Student: How does a small helical binder grip a site where greasy side chains lie among arginines and polar groups? The target is a DNA-directed RNA polymerase sigma-70 factor from Chitinophagaceae, and the design is an 89-residue minibinder.

Target sequence: MLYNGLHNERELLLRVADGDESAFKELLYAYSDHLGAFVYKVTASREISQEIVQDVFIKIWNARASLPGIERFSQYLFILTRNLTYNYIRDQSRASLKYQQWLHDMEHQGGTENIIHEEDGLARYLPIIGKAIEQLPPQQKKVFELARKQGLSHRQIAEEMGLSTETVKKYMKLALQAIREYVRDKVPSAVLAVLFLFF

Starting binder: SEVEKQITVLKFMISALKILKEIAEEEYEETGSDEDKKDIEILEERIETLEGYLERFEVLGDDSEEVIDEAEEAIYMINPLAFIVVDML

Backbone model:
Amino acid sequence: MLYNGLHNERELLLRVADGDESAFKELLYAYSDHLGAFVYKVTASREISQEIVQDVFIKIWNARASLPGIERFSQYLFILTRNLTYNYIRDQSRASLKYQQWLHDMEHQGGTENIIHEEDGLARYLPIIGKAIEQLPPQQKKVFELARKQGLSHRQIAEEMGLSTETVKKYMKLALQAIREYVRDKVPSAVLAVLFLFF
Amino acid sequence: SEVEKQITVLKFMISALKILKEIAEEEYEETGSDEDKKDIEILEERIETLEGYLERFEVLGDDSEEVIDEAEEAIYMINPLAFIVVDML
């Protein structure tokens, strides 16, 4: 099932960024049932599903000025929903303190004055990582995604793409270099470490 | 060196995966769900694999290019972003 959203989605995002509540309601109506179904599969709770979907759209409204810069809104929205669902599950466990301590221990700088907005800040950085991946040359992007999303070995990727395993290794290294260069000045290392835990 | 970088990445991933496993274990204690149990089993398998490579590097001293490549591949199959996180830390 393809999640391409509405016919006029980009125009709706521009209107929402300007504070148009009617455009926002159109986005809500277009996506709520799909997001709710996903959350229900994970939580087995209609009440929790409704709460999480509501929280997703509250965050979208609050971050509305940034929406026009998002190239694939439906993917962004799904990732945000998945992350909030996972955070909900983890917050319901007694592991939340262990998670926060691990993040604190991974910090190298003593001046962590602005480690606020953990969940809202994470959602803001996902499009930056997505853009870094989208800007990769096509074959490097495919190698990276086959490894990350499908867990394929170098040999399996090479067979699927008609490349040598040496070329696959080279493309992976180039992809990682390009992603690192793009995100270095845009994503704090602590945020990237937290995003690693969820991906 | 490549071996030292691999060791650093392996230690980071093992630490992160162990935290995820603790969280999954606590969630399973509360839910009893088959999905939580499967998450634990996947995390255990991944930790065991990475610990095996760490032992080959640190205990057995095996720094051959083939083992380095195998460890790198195992990391990529779990999450290649680990290399970026470690570089930025």
């Amino acid at each position: 099932m393809l999640y391409n959203g509405l016919h006029n989605e980009r125009e709706l995002l521009l209107r929402v960024a300007d504070g148009d509540e009617s455009a926002f309601k159109e986005l809500l109506y277009a996506y709520s049932d799909h997001l709710g179904a996903f959350v229900y599969k994970v939580t087995a709770s209609r009440e929790i599903s409704q709460e999480i979907v509501q929280d997703v759209f509250i965050k979208i409204w609050n971050a509305r000025a940034s929406l026009p810069g998002i190239e694939r809104f439906s993917q962004y929205l799904f990732i945000l929903t998945r992350n909030l669902t996972y955070n909900y599950i983890r917050d319901q466990s007694r592991a939340s303190l262990k998670y926060q301590q691990w993040l604190h221990d991974m910090e190298h700088q003593g001046g962590t004055e602005n480690i606020i907005h953990e969940e809202d800040g994470l959602a803001r950085y996902l499009p930056i990582i997505g853009k870094a991946i989208e800007q990769l040359p096509p074959q490097q992007k495919k190698v990276f995604e086959l490894a990350r999303k499908q867990g394929l070995s170098h040999r399996q990727i090479a067979e699927e793409m008609g490349l040598s395993t040496e070329t696959v290794k080279k493309y992976m290294k180039l992809a990682l270099q390009a992603i690192r260069e793009y995100v270095r000045d845009k994503v704090p290392s602590a945020v990237l470490a937290v995003l690693f835990l969820f991906f | 060196s490549e071996v030292e970088k691999q060791i650093t990445v392996l230690k980071f991933m093992i630490s992160a995966l162990k935290i995820l496993k603790e969280i999954a274990e606590e969630e399973y204690e509360e839910t009893g769900s088959d999905e939580d149990k499967k998450d634990i089993e996947i995390l255990e398998e991944r930790i065991e694999t990475l610990e095996g490579y760490l032992e080959r590097f640190e205990v057995l001293g095996d720094d051959s290019e083939e083992v380095i490549d195998e460890a790198e591949e195992a990391i990529y199959m779990i999450n290649p972003l680990a290399f970026i996180v470690v570089d930025m830390l």

Tutor: It has to cover nonpolar surface without stranding polar groups away from water or a partner. Every structure and binding effect we discuss is computed rather than measured.

Student: The first round is M13Y. In the binder's first helix, Met13 rests against the target's Phe196. What does tyrosine do?

Tutor: It is predicted to be strongly deleterious. No reliable bound arrangement emerges, so there are no new contacts to read. Perhaps a rigid ring cannot fit where flexible methionine does. The starting design remains the incumbent, our best so far.

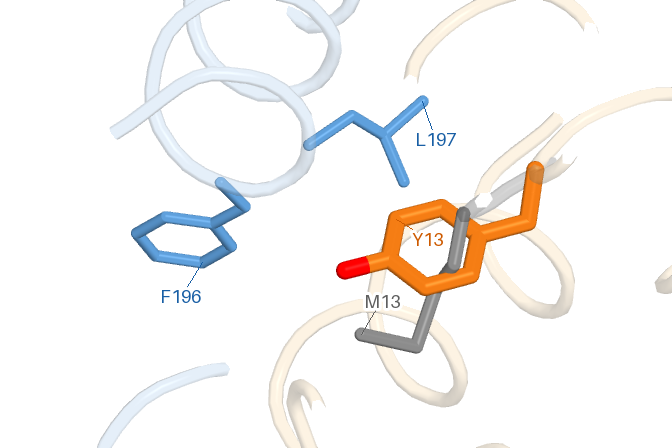
M13Y beside target Phe196 and Leu197, with the old side chain gray, the new one orange and target residues blue. Dashes in these pictures mark polar contacts in a single prediction; the text counts only contacts that most of the models share.

Student: Next come I84L and L89R together. Ile84, in the binder's fourth helix, touches target Leu176, Ile179 and Arg180, while its terminal Leu89 touches target Ser189.

Tutor: That variant is expected to be a much weaker binder and is dropped. Its placement is too uncertain to interpret, and this round cannot separate the altered branching from the added charge.

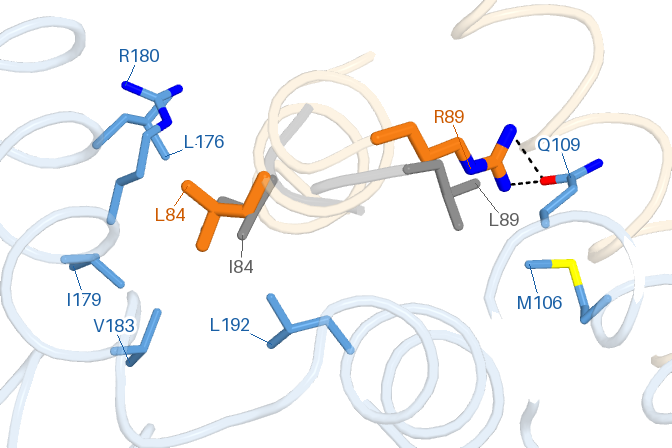
I84L and L89R, with target residues including Leu176, Ile179 and Arg180.

Student: What about L20K? Binder Leu20, in the first helix, lies against target Leu197.

Tutor: This mutation is predicted to be beneficial and joins the incumbent. Lys20 keeps that contact and adds a hydrogen bond to the Leu197 backbone, while binder Asn79 gains one to the backbone of target Phe199. Lysine may suit the spot by offering both a hydrocarbon stem and a polar tip.

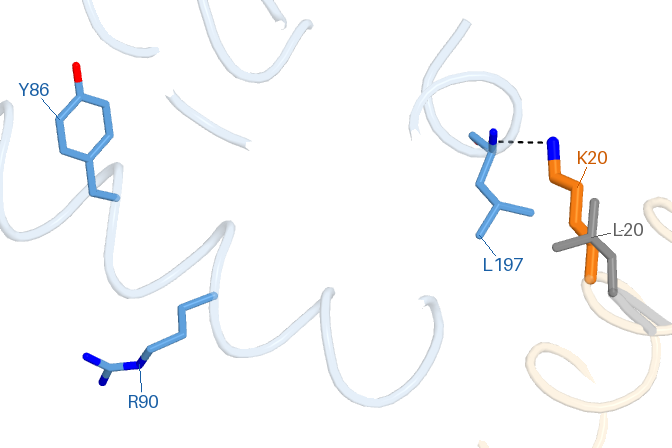
L20K with target Tyr86, Arg90 and Leu197.

Student: F83K changes a fourth-helix phenylalanine that leans on target Leu176. How does it fare?

Tutor: A far weaker binder is expected. Lys83 finds no lasting partner, the binder shifts, and its Phe12, Met13 and Ala16 all leave target Phe196. The ring probably provides nonpolar cover that helps seat the whole binder, so it stays.

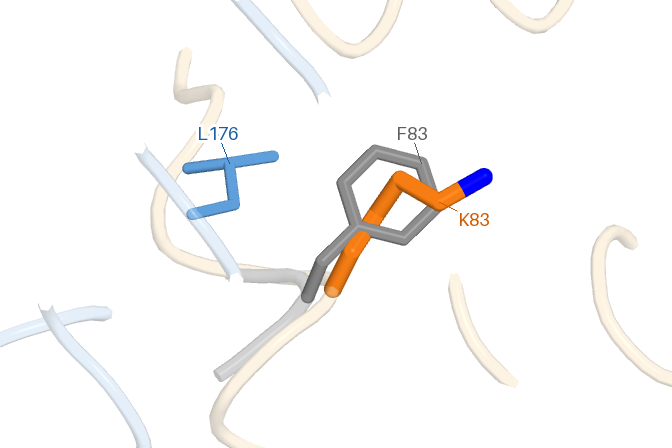
F83K next to target Leu176.

Student: And K11R? Lys11, in the binder's first helix, has no persistent contact with the target.

Tutor: The exchange is predicted to be neutral. Arg11 has none either, and presumably just presents the same charge to water. The incumbent keeps lysine.

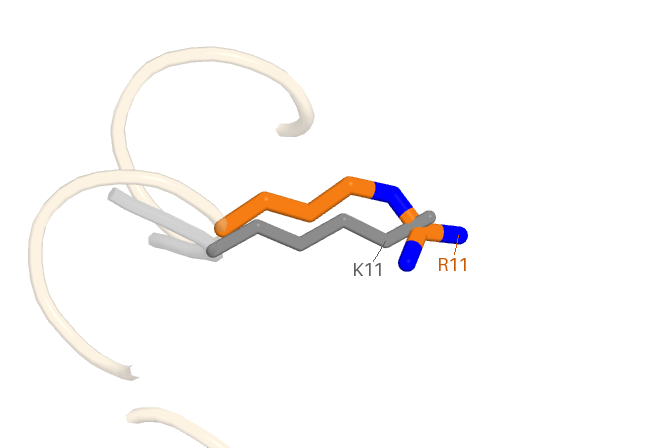
K11R, with no target residue near enough to draw.

Student: Now M13V with N79M. Both old residues touch target Phe196, and Asn79, in the loop before the binder's fourth helix, also bonds to the backbone of target Phe199.

Tutor: Together they are predicted to be highly deleterious, and neither is kept. Val13 loses hold of the target. Met79 meets target Phe196 and Leu197 but lacks the hydrogen bond, and binder Met77 slips off target Leu152 and Ser153. Either the shortened side chain or the altered loop could be responsible.

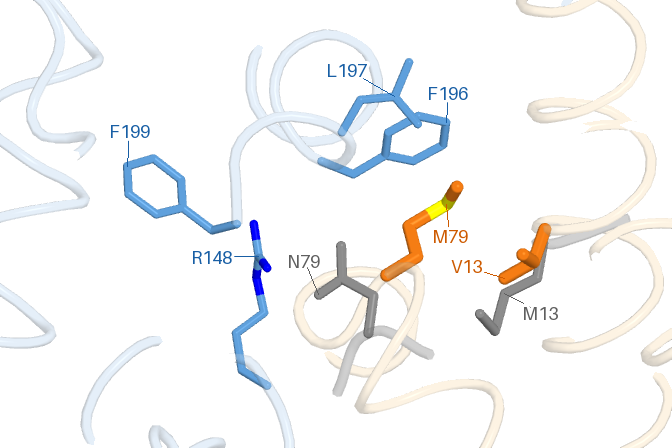
N79M and M13V with target Arg148, Phe196, Leu197 and Phe199.

Student: What happens with L81Q? Leu81, in the binder's fourth helix, sits against target Phe144 and Phe199.

Tutor: The result is expected to be a much weaker binder, so leucine remains. Gln81 touches target Phe144, Arg148 and Phe196, even bonding to the Phe196 backbone, but first-helix contacts with Phe196 disappear. A hydrogen bond probably cannot repay the cost of putting an amide among aromatic rings.

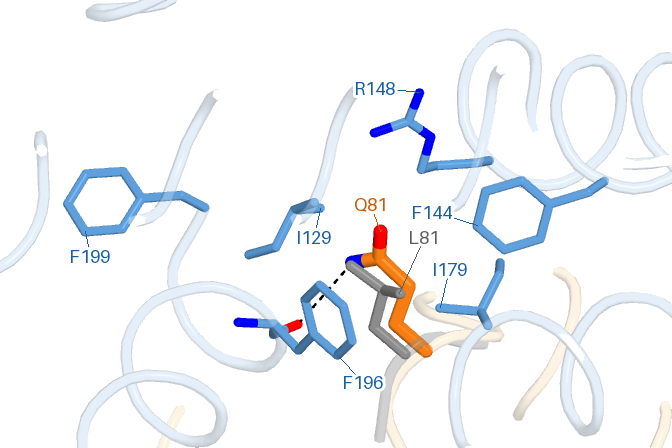
L81Q amid target residues including Phe144, Arg148, Phe196 and Phe199.

Student: Then I84L alone, at the binder isoleucine touching target Leu176, Ile179 and Arg180?

Tutor: It is predicted to be strongly deleterious even without L89R, and is discarded. Leu84 keeps Arg180 but trades the other partners for target Phe196, which the binder's Phe12, Met13 and Ala16 release as the complex rearranges. Leucine and isoleucine are isomers, so shape is the likely cause.

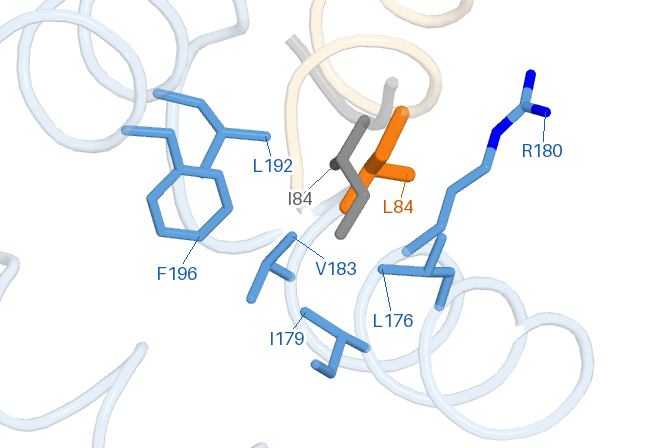
I84L with nearby target residues including Leu176, Ile179, Arg180 and Phe196.

Student: What about I84V, replacing that same isoleucine with those same neighbors?

Tutor: Valine is predicted to be beneficial, and the incumbent now carries L20K and I84V. Val84 retains target Leu176, Ile179 and Arg180, so the contacts alone don't explain the gain. Like isoleucine, and unlike leucine, it branches at the beta carbon, and it may preserve that fit with less crowding.

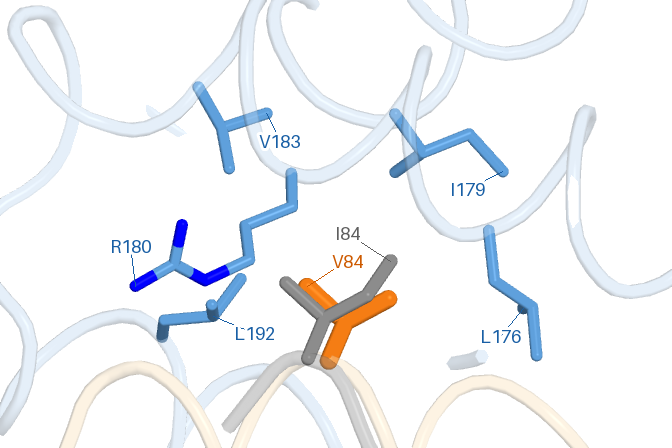
I84V with target Leu176, Ile179, Arg180, Val183 and Leu192.

Student: Further along that helix is M88F. Binder Met88 contacts target Arg180, Val183, Arg184, Ser189 and Leu192.

Tutor: The prediction is neutral. Phe88 has the same partners, suggesting that this patch accepts either a flexible or an aromatic hydrophobic group. Methionine stays.

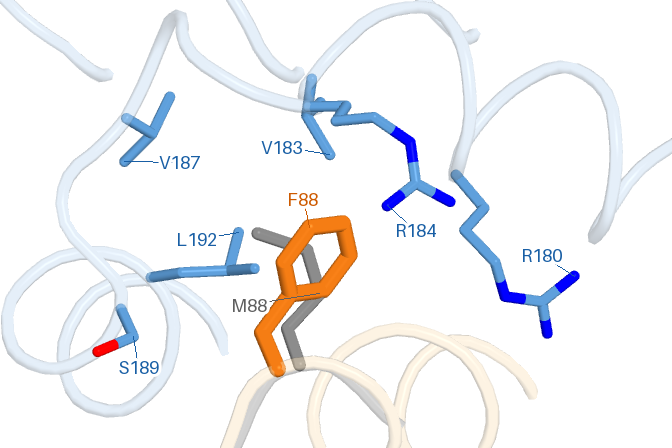
M88F among target residues including Arg180, Val183, Arg184 and Leu192.

Student: How does N79W do? In the incumbent, Asn79 touches target Arg148 and Phe196 and bonds to the Phe199 backbone.

Tutor: It is expected to give a weaker binder and is not adopted. Trp79 lies against target Leu192, Phe196 and Phe199 without that bond. Binder Met77 loses target Leu152 and Ser153, so the bulky ring may gain its contacts by displacing its neighbors.

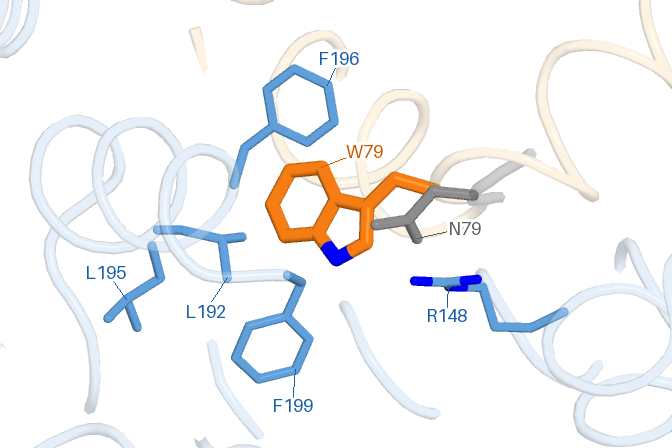
N79W with target Arg148, Leu192, Leu195, Phe196 and Phe199.

Student: Next are Y76E and L89M. Tyr76, in the binder's third helix, touches target His154, Met172 and Leu176, and its Leu89 touches target Ser189.

Tutor: A stronger binder is expected, and both mutations enter the incumbent. Glu76 hydrogen-bonds to His154 and still meets Met172, while Met89 has no settled contact. Binder Asn79 loses its bond to target Phe199. The new bond to histidine is a plausible source of the gain, but neither mutation is tested alone.

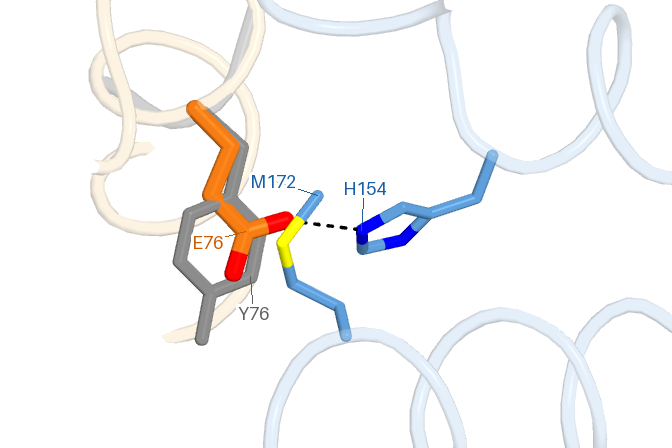
Y76E beside target His154 and Met172, with the old binder overlaid on the new pose.

Student: What of E35T with E73L? Binder Glu35, in the second helix, only grazes target His7. Binder Glu73, in the third, rests on target Ser153 and His154 and bonds to the His154 backbone.

Tutor: The pair is predicted to be strongly deleterious and is left behind. Thr35 has no stable partner. Leu73 keeps its neighbors, but its side chain cannot accept a hydrogen bond. That loss seems the likelier cause, although E35T may contribute.

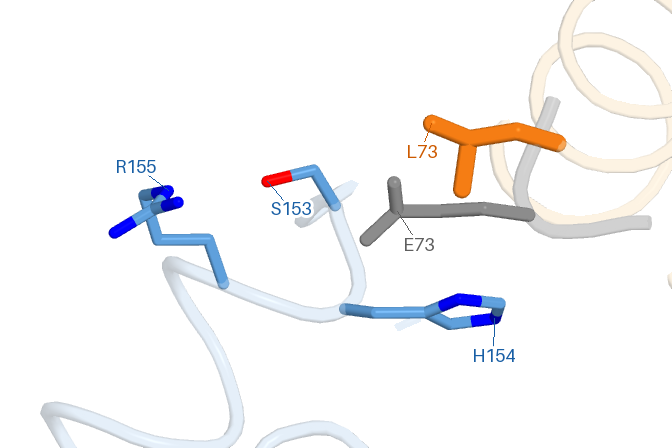
E73L with target Ser153, His154 and Arg155.

Student: And E73K by itself, replacing the glutamate bonded to target His154?

Tutor: This too is expected to be a far weaker binder, so glutamate stays. Lys73 merely brushes His154. Neither lysine nor leucine supplies a side-chain acceptor, which supports the idea that the target backbone needs one here.

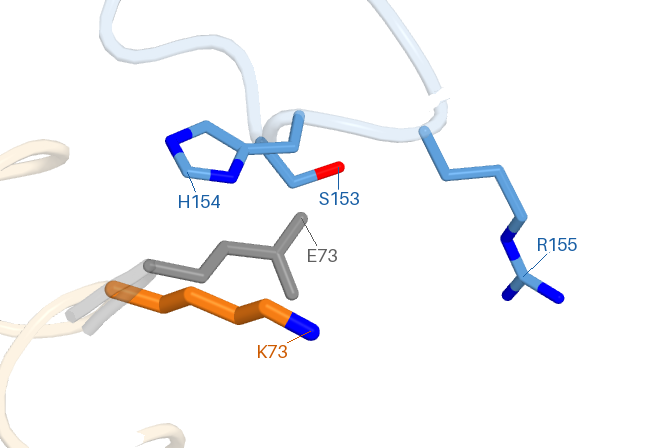
E73K with target Ser153, His154 and Arg155.

Student: Now E76H and L81H. Binder Glu76 bonds to target His154 and touches Met172, while binder Leu81 nestles among target Phe144, Ile179, Phe196 and Phe199.

Tutor: The predicted effect is severely deleterious, and the incumbent stands. The variant has no dependable placement, so its contacts are unknown. Removing the carboxylate or putting a polar ring in the greasy cluster could each do harm.

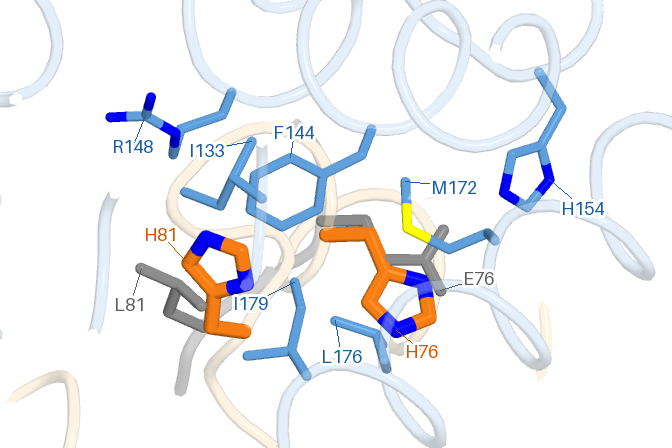
L81H and E76H overlaid on the earlier pose, with target residues including Phe144, His154, Met172 and Ile179.

Student: What about K20R with E27K, both in the first helix? Binder Lys20 now simply rests on target Leu197, and binder Glu27 hydrogen-bonds to target Ser74.

Tutor: They are predicted to be deleterious together, and neither carries forward. Arg20 keeps Leu197, whereas Lys27 has no regular partner. Losing the serine bond may matter, but the effects cannot be separated.

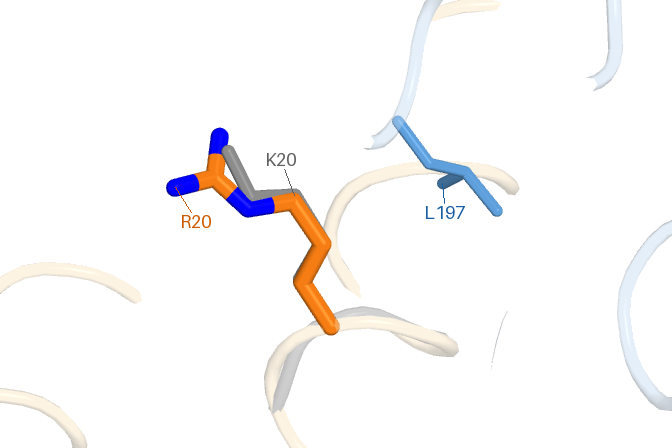
K20R beside target Leu197, with the old binder overlaid on the new pose.

Student: And N79Y? The binder's Asn79 currently touches target Arg148 and Phe196.

Tutor: Tyrosine is expected to make a weaker binder. It keeps Phe196 and bonds to the backbone of target Leu192, but the binder moves, and its Leu81 and Ala82 lose Phe196. As with the methionine and tryptophan variants, extra bulk in this loop seems to disturb nearby packing.

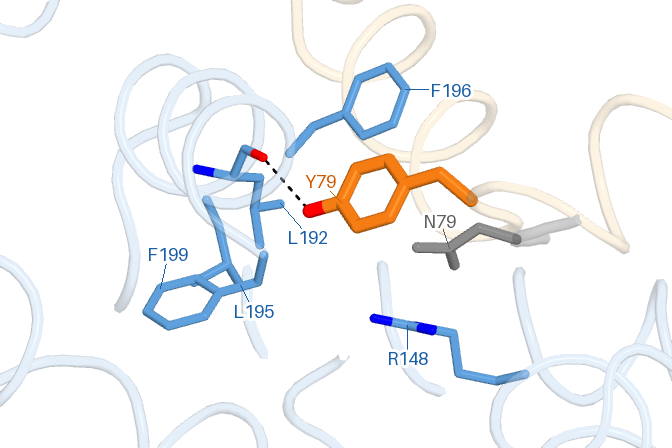
N79Y with target Arg148, Leu192, Leu195, Phe196 and Phe199.

Student: Which design comes out best overall?

Tutor: The incumbent carrying L20K, Y76E, I84V and L89M. It is expected to be a much stronger binder than the start, and its interface is modelled with confidence.

Final binder: SEVEKQITVLKFMISALKIKKEIAEEEYEETGSDEDKKDIEILEERIETLEGYLERFEVLGDDSEEVIDEAEEAIEMINPLAFVVVDMM

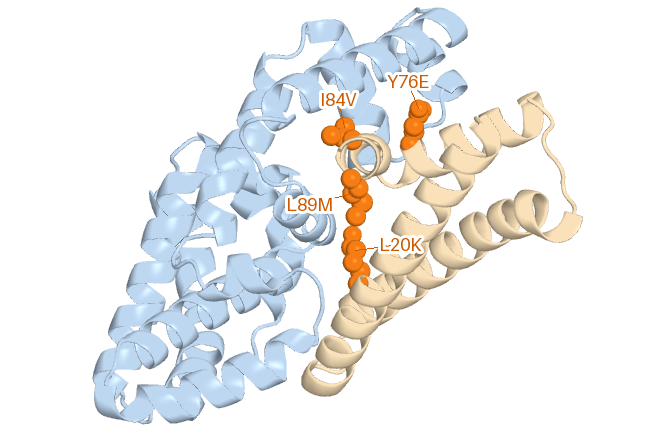
The final complex, with the target pale blue, the binder pale orange and side chains that differ from the start as orange spheres.

Student: So what does this target want from a binder?

Tutor: The predictions favor a closely fitted hydrophobic fourth helix: Leu81 among the target's phenylalanines, Phe83 on target Leu176, and small, beta-branched Val84 against target Leu176, Ile179 and Arg180. Binder position 88 accepts methionine or phenylalanine. From the first helix, Phe12, Met13 and Ala16 cover target Phe196, with Lys20 beside target Leu197.

Around that core, they favor hydrogen-bond acceptors, especially binder Glu73 for the backbone of target His154. Binder Glu76 and Glu27 fit that pattern, though their evidence comes from paired mutations. They disfavor polar replacements at binder positions 81 and 83, leucine at 84, tyrosine at 13, bulky residues in place of Asn79, and loss of the acceptor at 73. A new local contact appears to be worth little if it unseats the packing around it.